The target is a pyrin domain-containing protein from Catarrhini.

Target sequence: MTSPQLEWTLQTLLEQLNEDELKSFKSLLRALPLEDVLQQTRWSEVEEADGKKLAEILIHTSSENWIRSATVTVLEEMNLTELCKMAKAEMLVRPPP

Starting nanobody, numbered sequentially like the target: QVQLVESGGGLVQAGGSLRLSCAASGIISSIIGMGWYRQAPGKERELVAGITIRNDVTYYADSVKGRFTISRDNAKNTVYLQMNSLKPEDTAVYYCAAMTLSAGVPSYWGQGTQVTVSS

Co-folded model of the target and the binder:
Amino acid sequence: MTSPQLEWTLQTLLEQLNEDELKSFKSLLRALPLEDVLQQTRWSEVEEADGKKLAEILIHTSSENWIRSATVTVLEEMNLTELCKMAKAEMLVRPPP
Amino acid sequence: QVQLVESGGGLVQAGGSLRLSCAASGIISSIIGMGWYRQAPGKERELVAGITIRNDVTYYADSVKGRFTISRDNAKNTVYLQMNSLKPEDTAVYYCAAMTLSAGVPSYWGQGTQVTVSS
């Protein structure tokens, strides 16, 4: 699994959200147990981030496993069923041979 | 359902430029992102650049930032990769790929176009 693929997938998912949905995503994300670097150093950047910036912040501050789990958890809570299916598929599917 | 056809590959000297094109046809309304991957002999296929279809937000691998530019035609059926300042390590088969909402990974792939950069 590569960080560039995860970052691009995460960016593409977050860019499907409208402004209100992105705000809700960030609010629900804040309620999760954040990894230390994100909580201590970059959370202030999240509040102003668009989808591309948010993906970059998460990739550089959090483990891939945390990102996958958090993304699925928040999208489920938002009842965004199709985006949640996409997030689960990307996090479980190996690259083609 | 979706066919992707790459063109524009070839042989070029180091420092030169190439422009790759990827024409999409078929049932393209489900595509949310398109991108370019490359695979050199003996290596795994790697993401080079991506673009979102709704709003043209781009992504670049670090190895190509500042040298490659991904873009789309206004008609949104064709995606381009402008490759400048080419290096021998850019030599690979380049594949166009399309990501749909329901699949979560690129679901459609072109047949590939060879790019060879000679020193």

All structures and binding changes here are computed from modelled interfaces, not measured.

Problem: Is the target predicted to be bound less tightly after the binder mutation Y59→R?

Solution: Yes, far less tightly. In the starting design, which is the initial reference, Y59 of CDR2 packs against target P4, E7 and W8. The variant has no reliable modelled pose, so its contacts are unknown. Arginine could in principle pair with E7, but probably cannot replace a flat aromatic ring against proline and tryptophan.

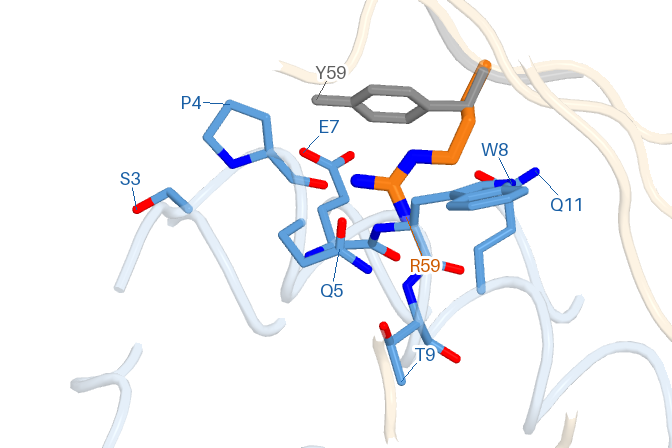
Y59→R overlaid on the reference pose near target P4, E7 and W8, with the old side chain gray, the new one orange and target residues blue. Here and below, any dashes link polar atoms that lie close in one sampled model; the discussion ignores those that don't recur across predictions.

Problem: Assess whether P106→K damages predicted binding.

Solution: It does; predicted binding suffers badly. P106 in CDR3 only grazes target E90, and with lysine the complex cannot be placed reliably. Although a positive charge looks suited to E90, proline's rigidity may matter more, by holding the loop in shape.

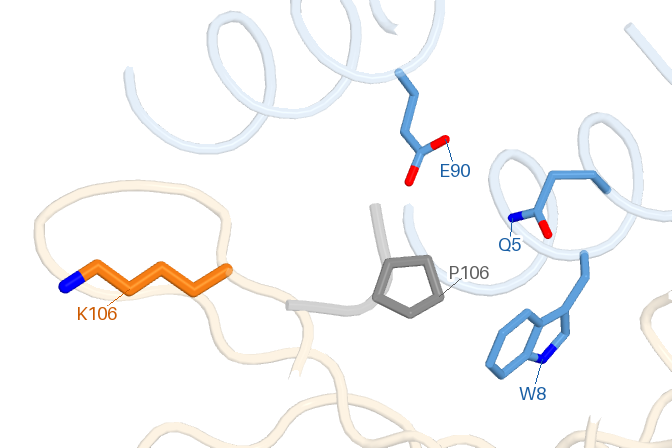
P106→K overlaid on the reference pose, with target Q5, W8 and E90.

Problem: Do T52→L, T58→N and P106→K together strengthen modelled binding?

Solution: No, modelled binding gets much weaker, with no dependable pose. In the reference's CDR2, T52 lightly touches target T12 and E15, while the backbone of T58 hydrogen-bonds to target Q11 and K52. P106→K is already costly alone, so this variant says little about the other two mutations.

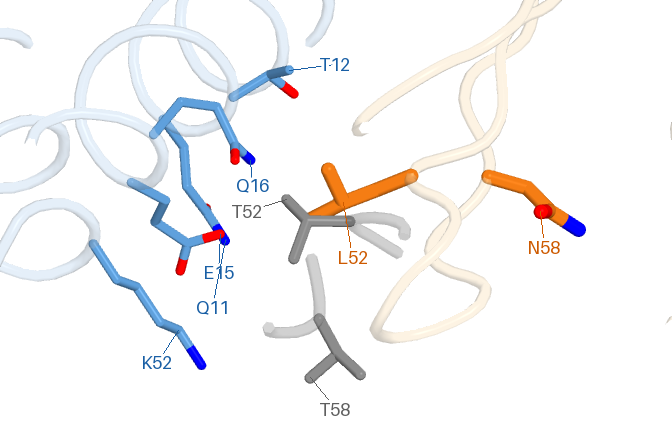
T52→L and T58→N, with target Q11, T12, E15 and K52.

Problem: Is a looser hold on the target expected after G104→Y?

Solution: Yes, a far looser one is expected. G104 in CDR3 skims target M86, A89 and E90, and the variant's placement is uncertain. A bulky ring may not fit so near this helix, or the loop may need a backbone shape that glycine adopts most easily.

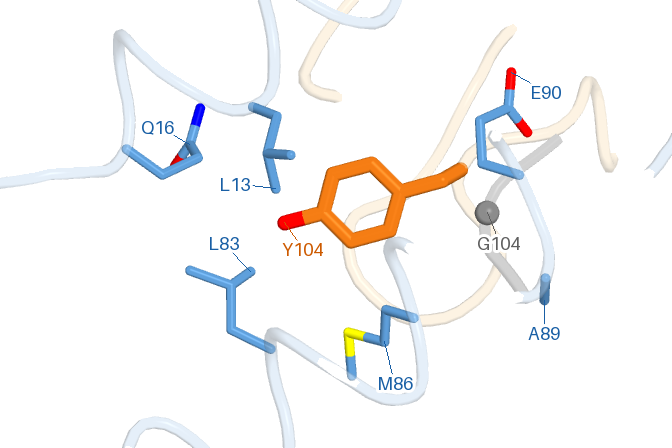
G104→Y, with target M86, A89 and E90.

Problem: Assess whether combining I51→W, R54→H and T58→Q harms computed binding.

Solution: It does; computed binding drops steeply, leaving no trustworthy pose. All three lie in CDR2, where I51 brushes target W8, R54 hydrogen-bonds to the backbone of target E15, and T58 bonds to target Q11 and K52. Histidine lacks arginine's reach and tryptophan may crowd the loop, but the effects cannot be separated.

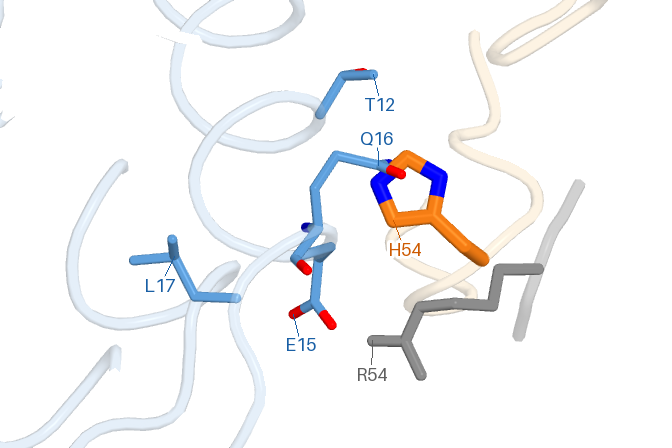
R54→H overlaid on the reference pose, with target T12, E15, Q16 and L17.

Problem: Does L101→F strengthen predicted binding?

Solution: No, predicted binding gets much weaker. L101 in CDR3 rests on target E82, L83 and M86, and the variant finds no convincing pose. Both side chains are hydrophobic, so the larger, flatter shape of phenylalanine is the likelier problem.

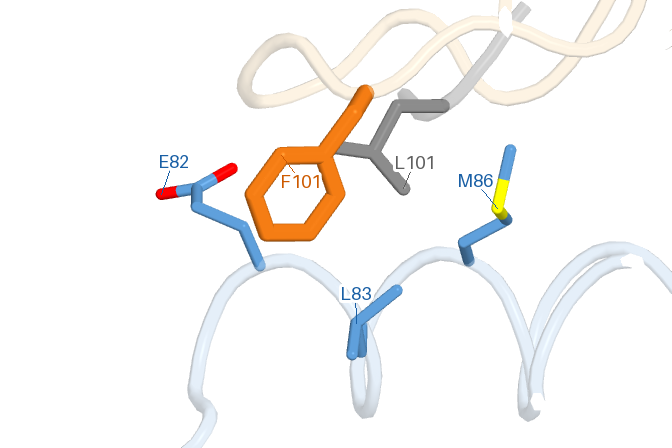
L101→F, with target E82, L83 and M86.

Problem: Will the modelled complex be less tight after V57→L, T58→V and L101→Q?

Solution: Yes, far less tight in the model, and its geometry is unresolved. In the reference, V57 of CDR2 packs against target Q11, E15 and K52, next to the backbone bonds of T58. Glutamine at binder position 101 would bring a polar group to hydrophobic target L83 and M86, a plausible cost that is not isolated here.

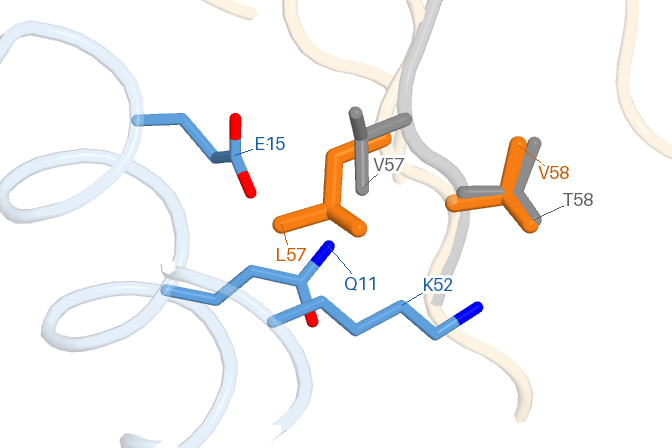
V57→L and T58→V overlaid on the reference pose, with target Q11, E15 and K52.

Problem: Assess whether I32→Y, I51→M and N55→H together damage expected binding.

Solution: They do; expected binding suffers severely. I32 in CDR1 nestles against target T12, Q16 and M86, I51 hardly meets target W8, and N55 in CDR2 hydrogen-bonds to target E15. No reliable pose emerges. The new rings might crowd the first site or upset the hydrogen bond, but no single mutation can be blamed.

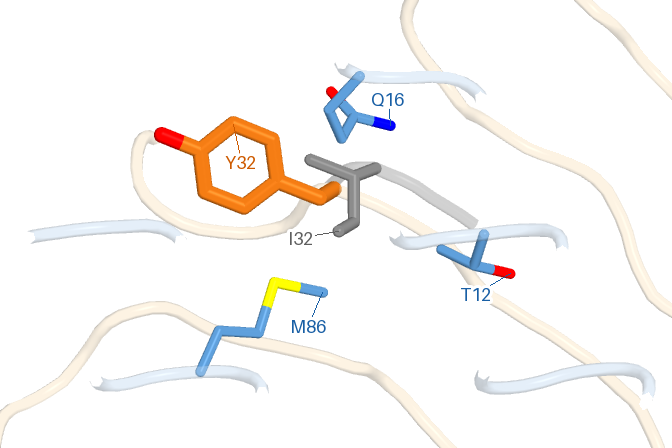
I32→Y, with target T12, Q16 and M86.

Problem: Do G33→A, I53→T and V57→A together strengthen computed binding?

Solution: Yes, computed binding strengthens, and this variant becomes the reference. In CDR1, G33 barely reaches target W8, whereas A33 packs against it. Binder T52 also gains packing on W8, while binder M99 loses it. Position 53 in CDR2 has no steady target contact before or after. A57 keeps target E15 but gives up Q11 and K52. Alanine's methyl group may fill a small gap beside W8, though the credit belongs to the set.

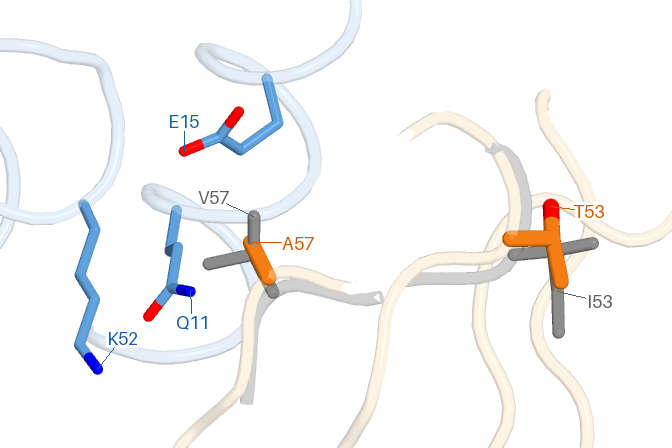
V57→A and I53→T, with target Q11, E15 and K52.

Problem: Is the target predicted to be held less tightly after I32→W, G50→L and Y59→S?

Solution: Yes, far less tightly, with no credible pose. In the reference, I32 packs on target Q16 and M86, G50 of CDR2 lies just within reach of target W8, and Y59 covers target P4, E7 and W8. The variant adds bulk at two possibly tight sites and strips the ring from the third; any of these could be responsible.

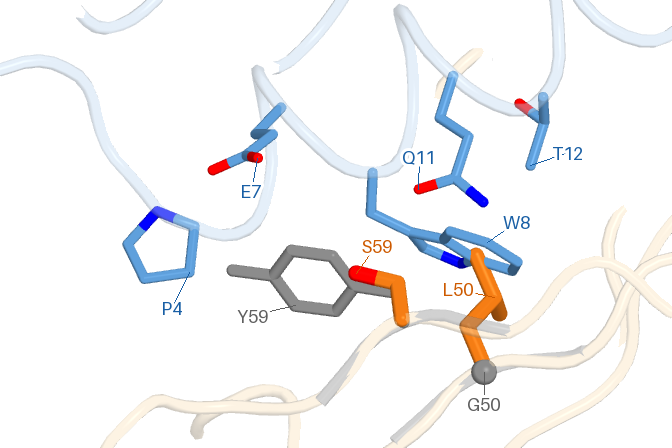
Y59→S and G50→L overlaid on the reference pose, with target P4, E7 and W8.

Problem: Assess whether N55→G damages modelled binding.

Solution: It does; modelled binding falls sharply and the pose becomes uncertain. The amide of N55 can donate a hydrogen bond to target E15, and the reference has a bond between these residues. Glycine has no side chain to offer and may also loosen CDR2.

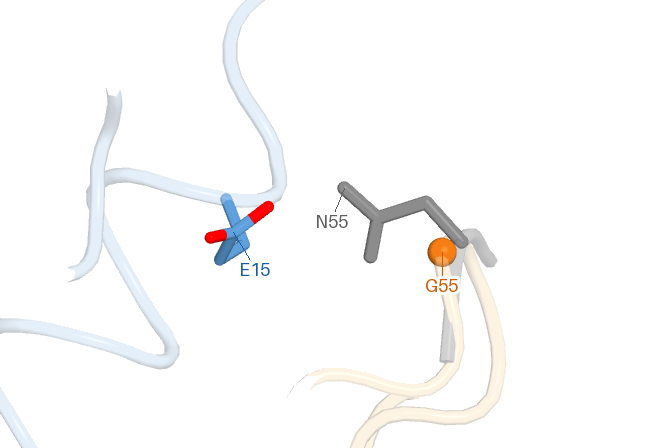
N55→G, with target E15.

Problem: Does I28→T strengthen expected binding?

Solution: No, binding is expected to be much weaker. I28 in CDR1 makes no steady contact with the target, yet the variant cannot be placed with confidence. The contacts do not explain this; the isoleucine may support the loop from within.

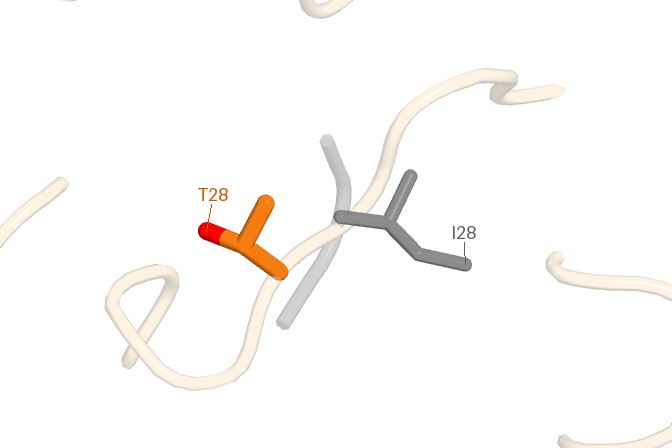
I28→T overlaid on the reference pose, with no target residue close enough to draw.

Problem: With A33, T53 and A57 in the binder, is the target predicted to be bound less tightly after L101→F?

Solution: Yes, less tightly, though the drop is smaller than in the starting design. Here L101 packs on target L83, and F101 keeps that contact while reaching target Q16. Binder R54 meanwhile loses a hydrogen bond to the Q16 backbone. The ring may disturb the local fit, so an added contact need not be a gain.

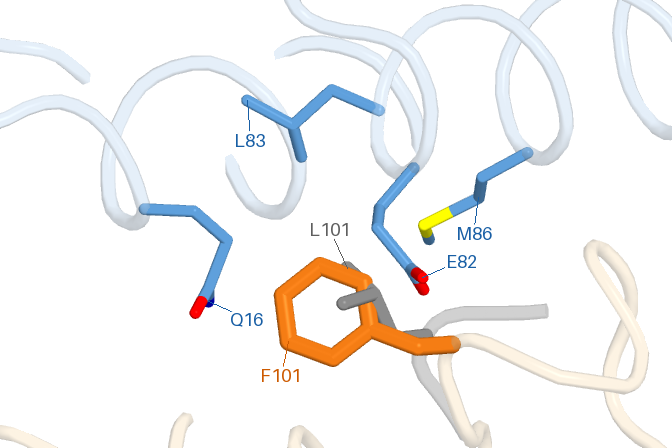
L101→F, with target Q16, E82, L83 and M86.

Problem: Assess whether P106→T harms computed binding.

Solution: It does; computed binding suffers heavily, and no dependable pose remains. In this reference, P106 only brushes target Q5. Since both charged lysine and small, neutral threonine are costly here, proline's constraint on CDR3 is a likelier explanation than its slight contact.

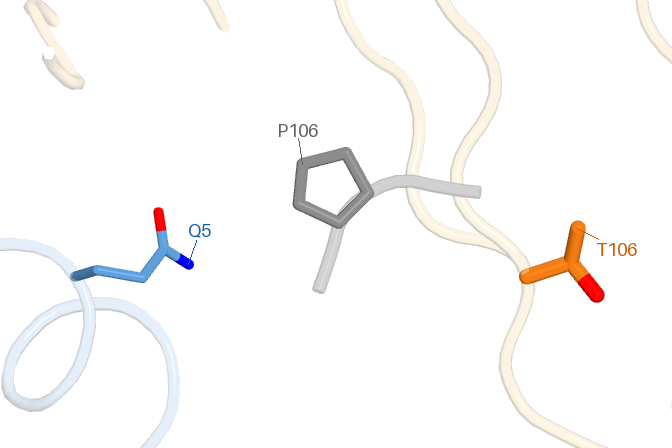
P106→T overlaid on the reference pose, with target Q5.

Problem: Does V105→K strengthen predicted binding?

Solution: Yes, predicted binding strengthens, and this variant becomes the reference. V105 in CDR3 packs on target E90, but K105 has no steady target contact, so no salt bridge accounts for the gain. Instead, binder M99 regains target W8 and binder P106 packs on target A89, suggesting that CDR3 settles differently. Binder R54 loses its bond to the target Q16 backbone here too, so that bond appears dispensable.

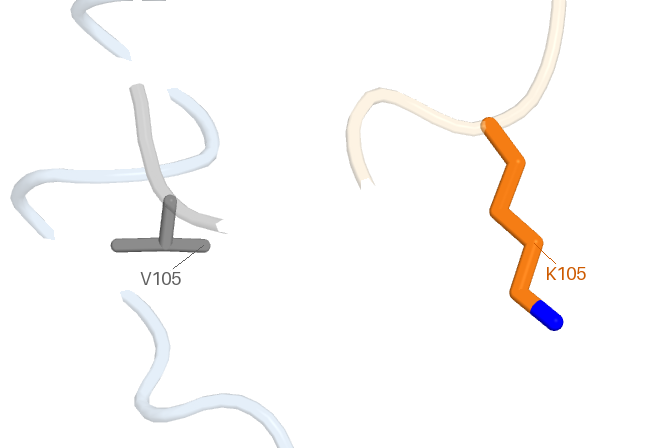
V105→K with the old binder overlaid on the new pose, and no target residue close enough to draw.

Problem: Is looser binding expected after A33→G, A57→V and M99→L?

Solution: Yes, looser binding is expected. A33 packs on target W8 and T12, which G33 scarcely touches. V57 adds target K52 to the E15 contact of A57. In CDR3, L99 keeps the contacts of M99 with target W8, T12 and M86 and adds E90, while binder framework Y37 loses its hydrogen bond to target Q5. The lost packing and bond may outweigh the additions, but this variant alone cannot apportion the cost.

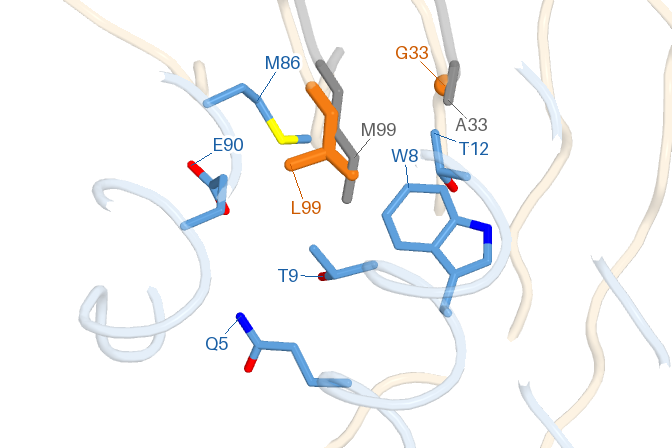
M99→L and A33→G, with target Q5, W8, T12, M86 and E90.

Problem: Assess whether Y59→M damages modelled binding.

Solution: It does; modelled binding suffers greatly. Y59 still lies against target P4, E7 and W8 in the reference, and methionine yields no reliable pose. Together with the arginine result, this suggests that the patch needs tyrosine's broad ring, and perhaps its hydroxyl, more than a flexible chain, even a hydrophobic one.

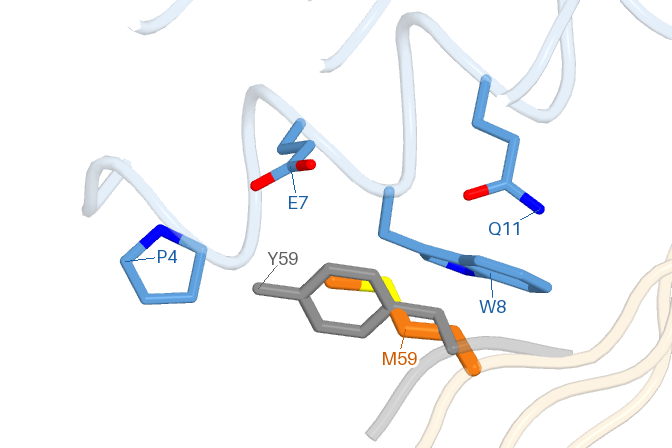
Y59→M, with target P4, E7, W8 and Q11.

Problem: Does A57→V alone strengthen computed binding?

Solution: Yes, computed binding strengthens, and this variant becomes the reference. A57 packs only on target E15, while V57 also reaches target K52, probably against its hydrocarbon stem. Binder T52 loses its packing on E15. Because valine helps alone, the earlier loss with A33→G, A57→V and M99→L probably comes from one or both of its companions.

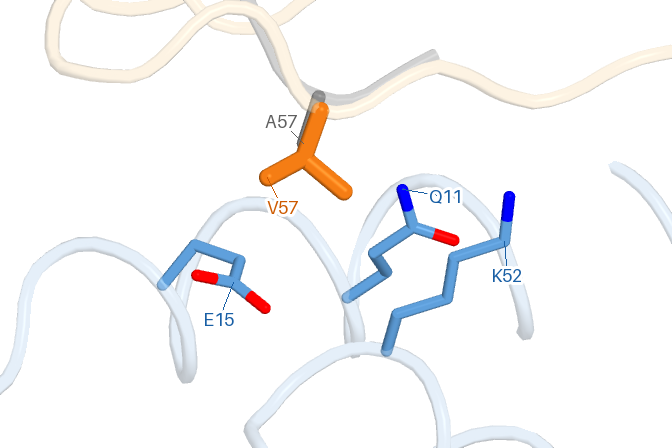
A57→V, with target Q11, E15 and K52.

Problem: Is the target predicted to be bound less tightly after R54→K, T58→P and M99→F?

Solution: Yes, far less tightly, and the pose is unresolved. In the reference, R54 bonds to the backbone of target E15, the T58 backbone bonds to target Q11 and K52, and M99 packs on target W8, T9, T12 and M86. Lysine offers fewer hydrogen-bonding arrangements, proline lacks a backbone NH, and phenylalanine is less pliable than methionine. Each could contribute.

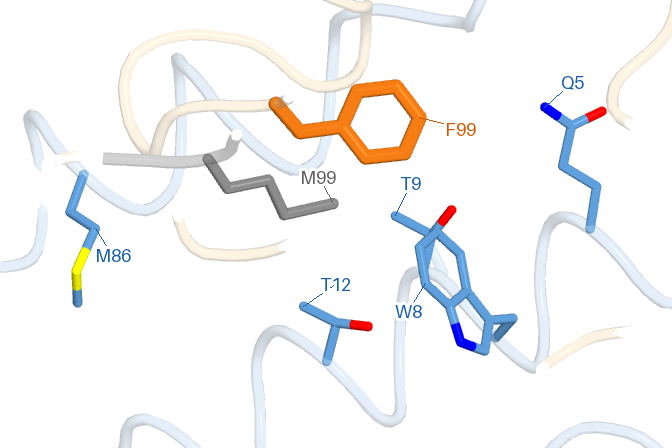
M99→F, with target W8, T9, T12 and M86.

The best design overall carries G33→A, I53→T and V105→K, with V57 restored. It has a confidently modelled interface and is predicted to bind far better than the starting design.

Final sequence: QVQLVESGGGLVQAGGSLRLSCAASGIISSIIAMGWYRQAPGKERELVAGITTRNDVTYYADSVKGRFTISRDNAKNTVYLQMNSLKPEDTAVYYCAAMTLSAGKPSYWGQGTQVTVSS

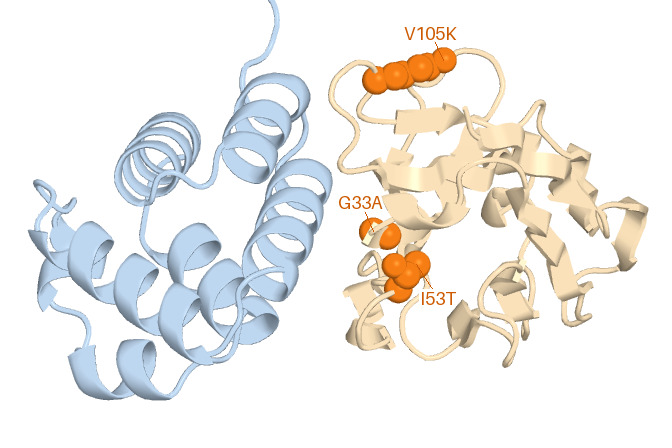
The final complex, with the target pale blue, the binder pale orange and side chains that differ from the start as orange spheres.

The predictions favor a binder that surrounds target W8 with close-fitting side chains: A33, framework L47, T52, aromatic Y59 and flexible M99. They favor aliphatic residues against target M86 and its neighbors, namely I32, M99 and L101, and valine over alanine at binder position 57, against target E15 and K52. The polar anchors to keep are Y37 to target Q5, R54 and N55 to target E15, and the T58 backbone to target Q11 and K52. In CDR3, they favor glycine at 104, lysine over valine at 105, and proline at 106, which packs on target A89 and E90.

The predictions argue against replacing binder Y59 or P106, removing the N55 side chain, putting aromatic rings at 101 or 104, or assuming that I28 is free to change because it lies off the interface. Mutations tried only in groups, including those at binder positions 32, 33, 53, 54, 58 and 99, support less certain conclusions.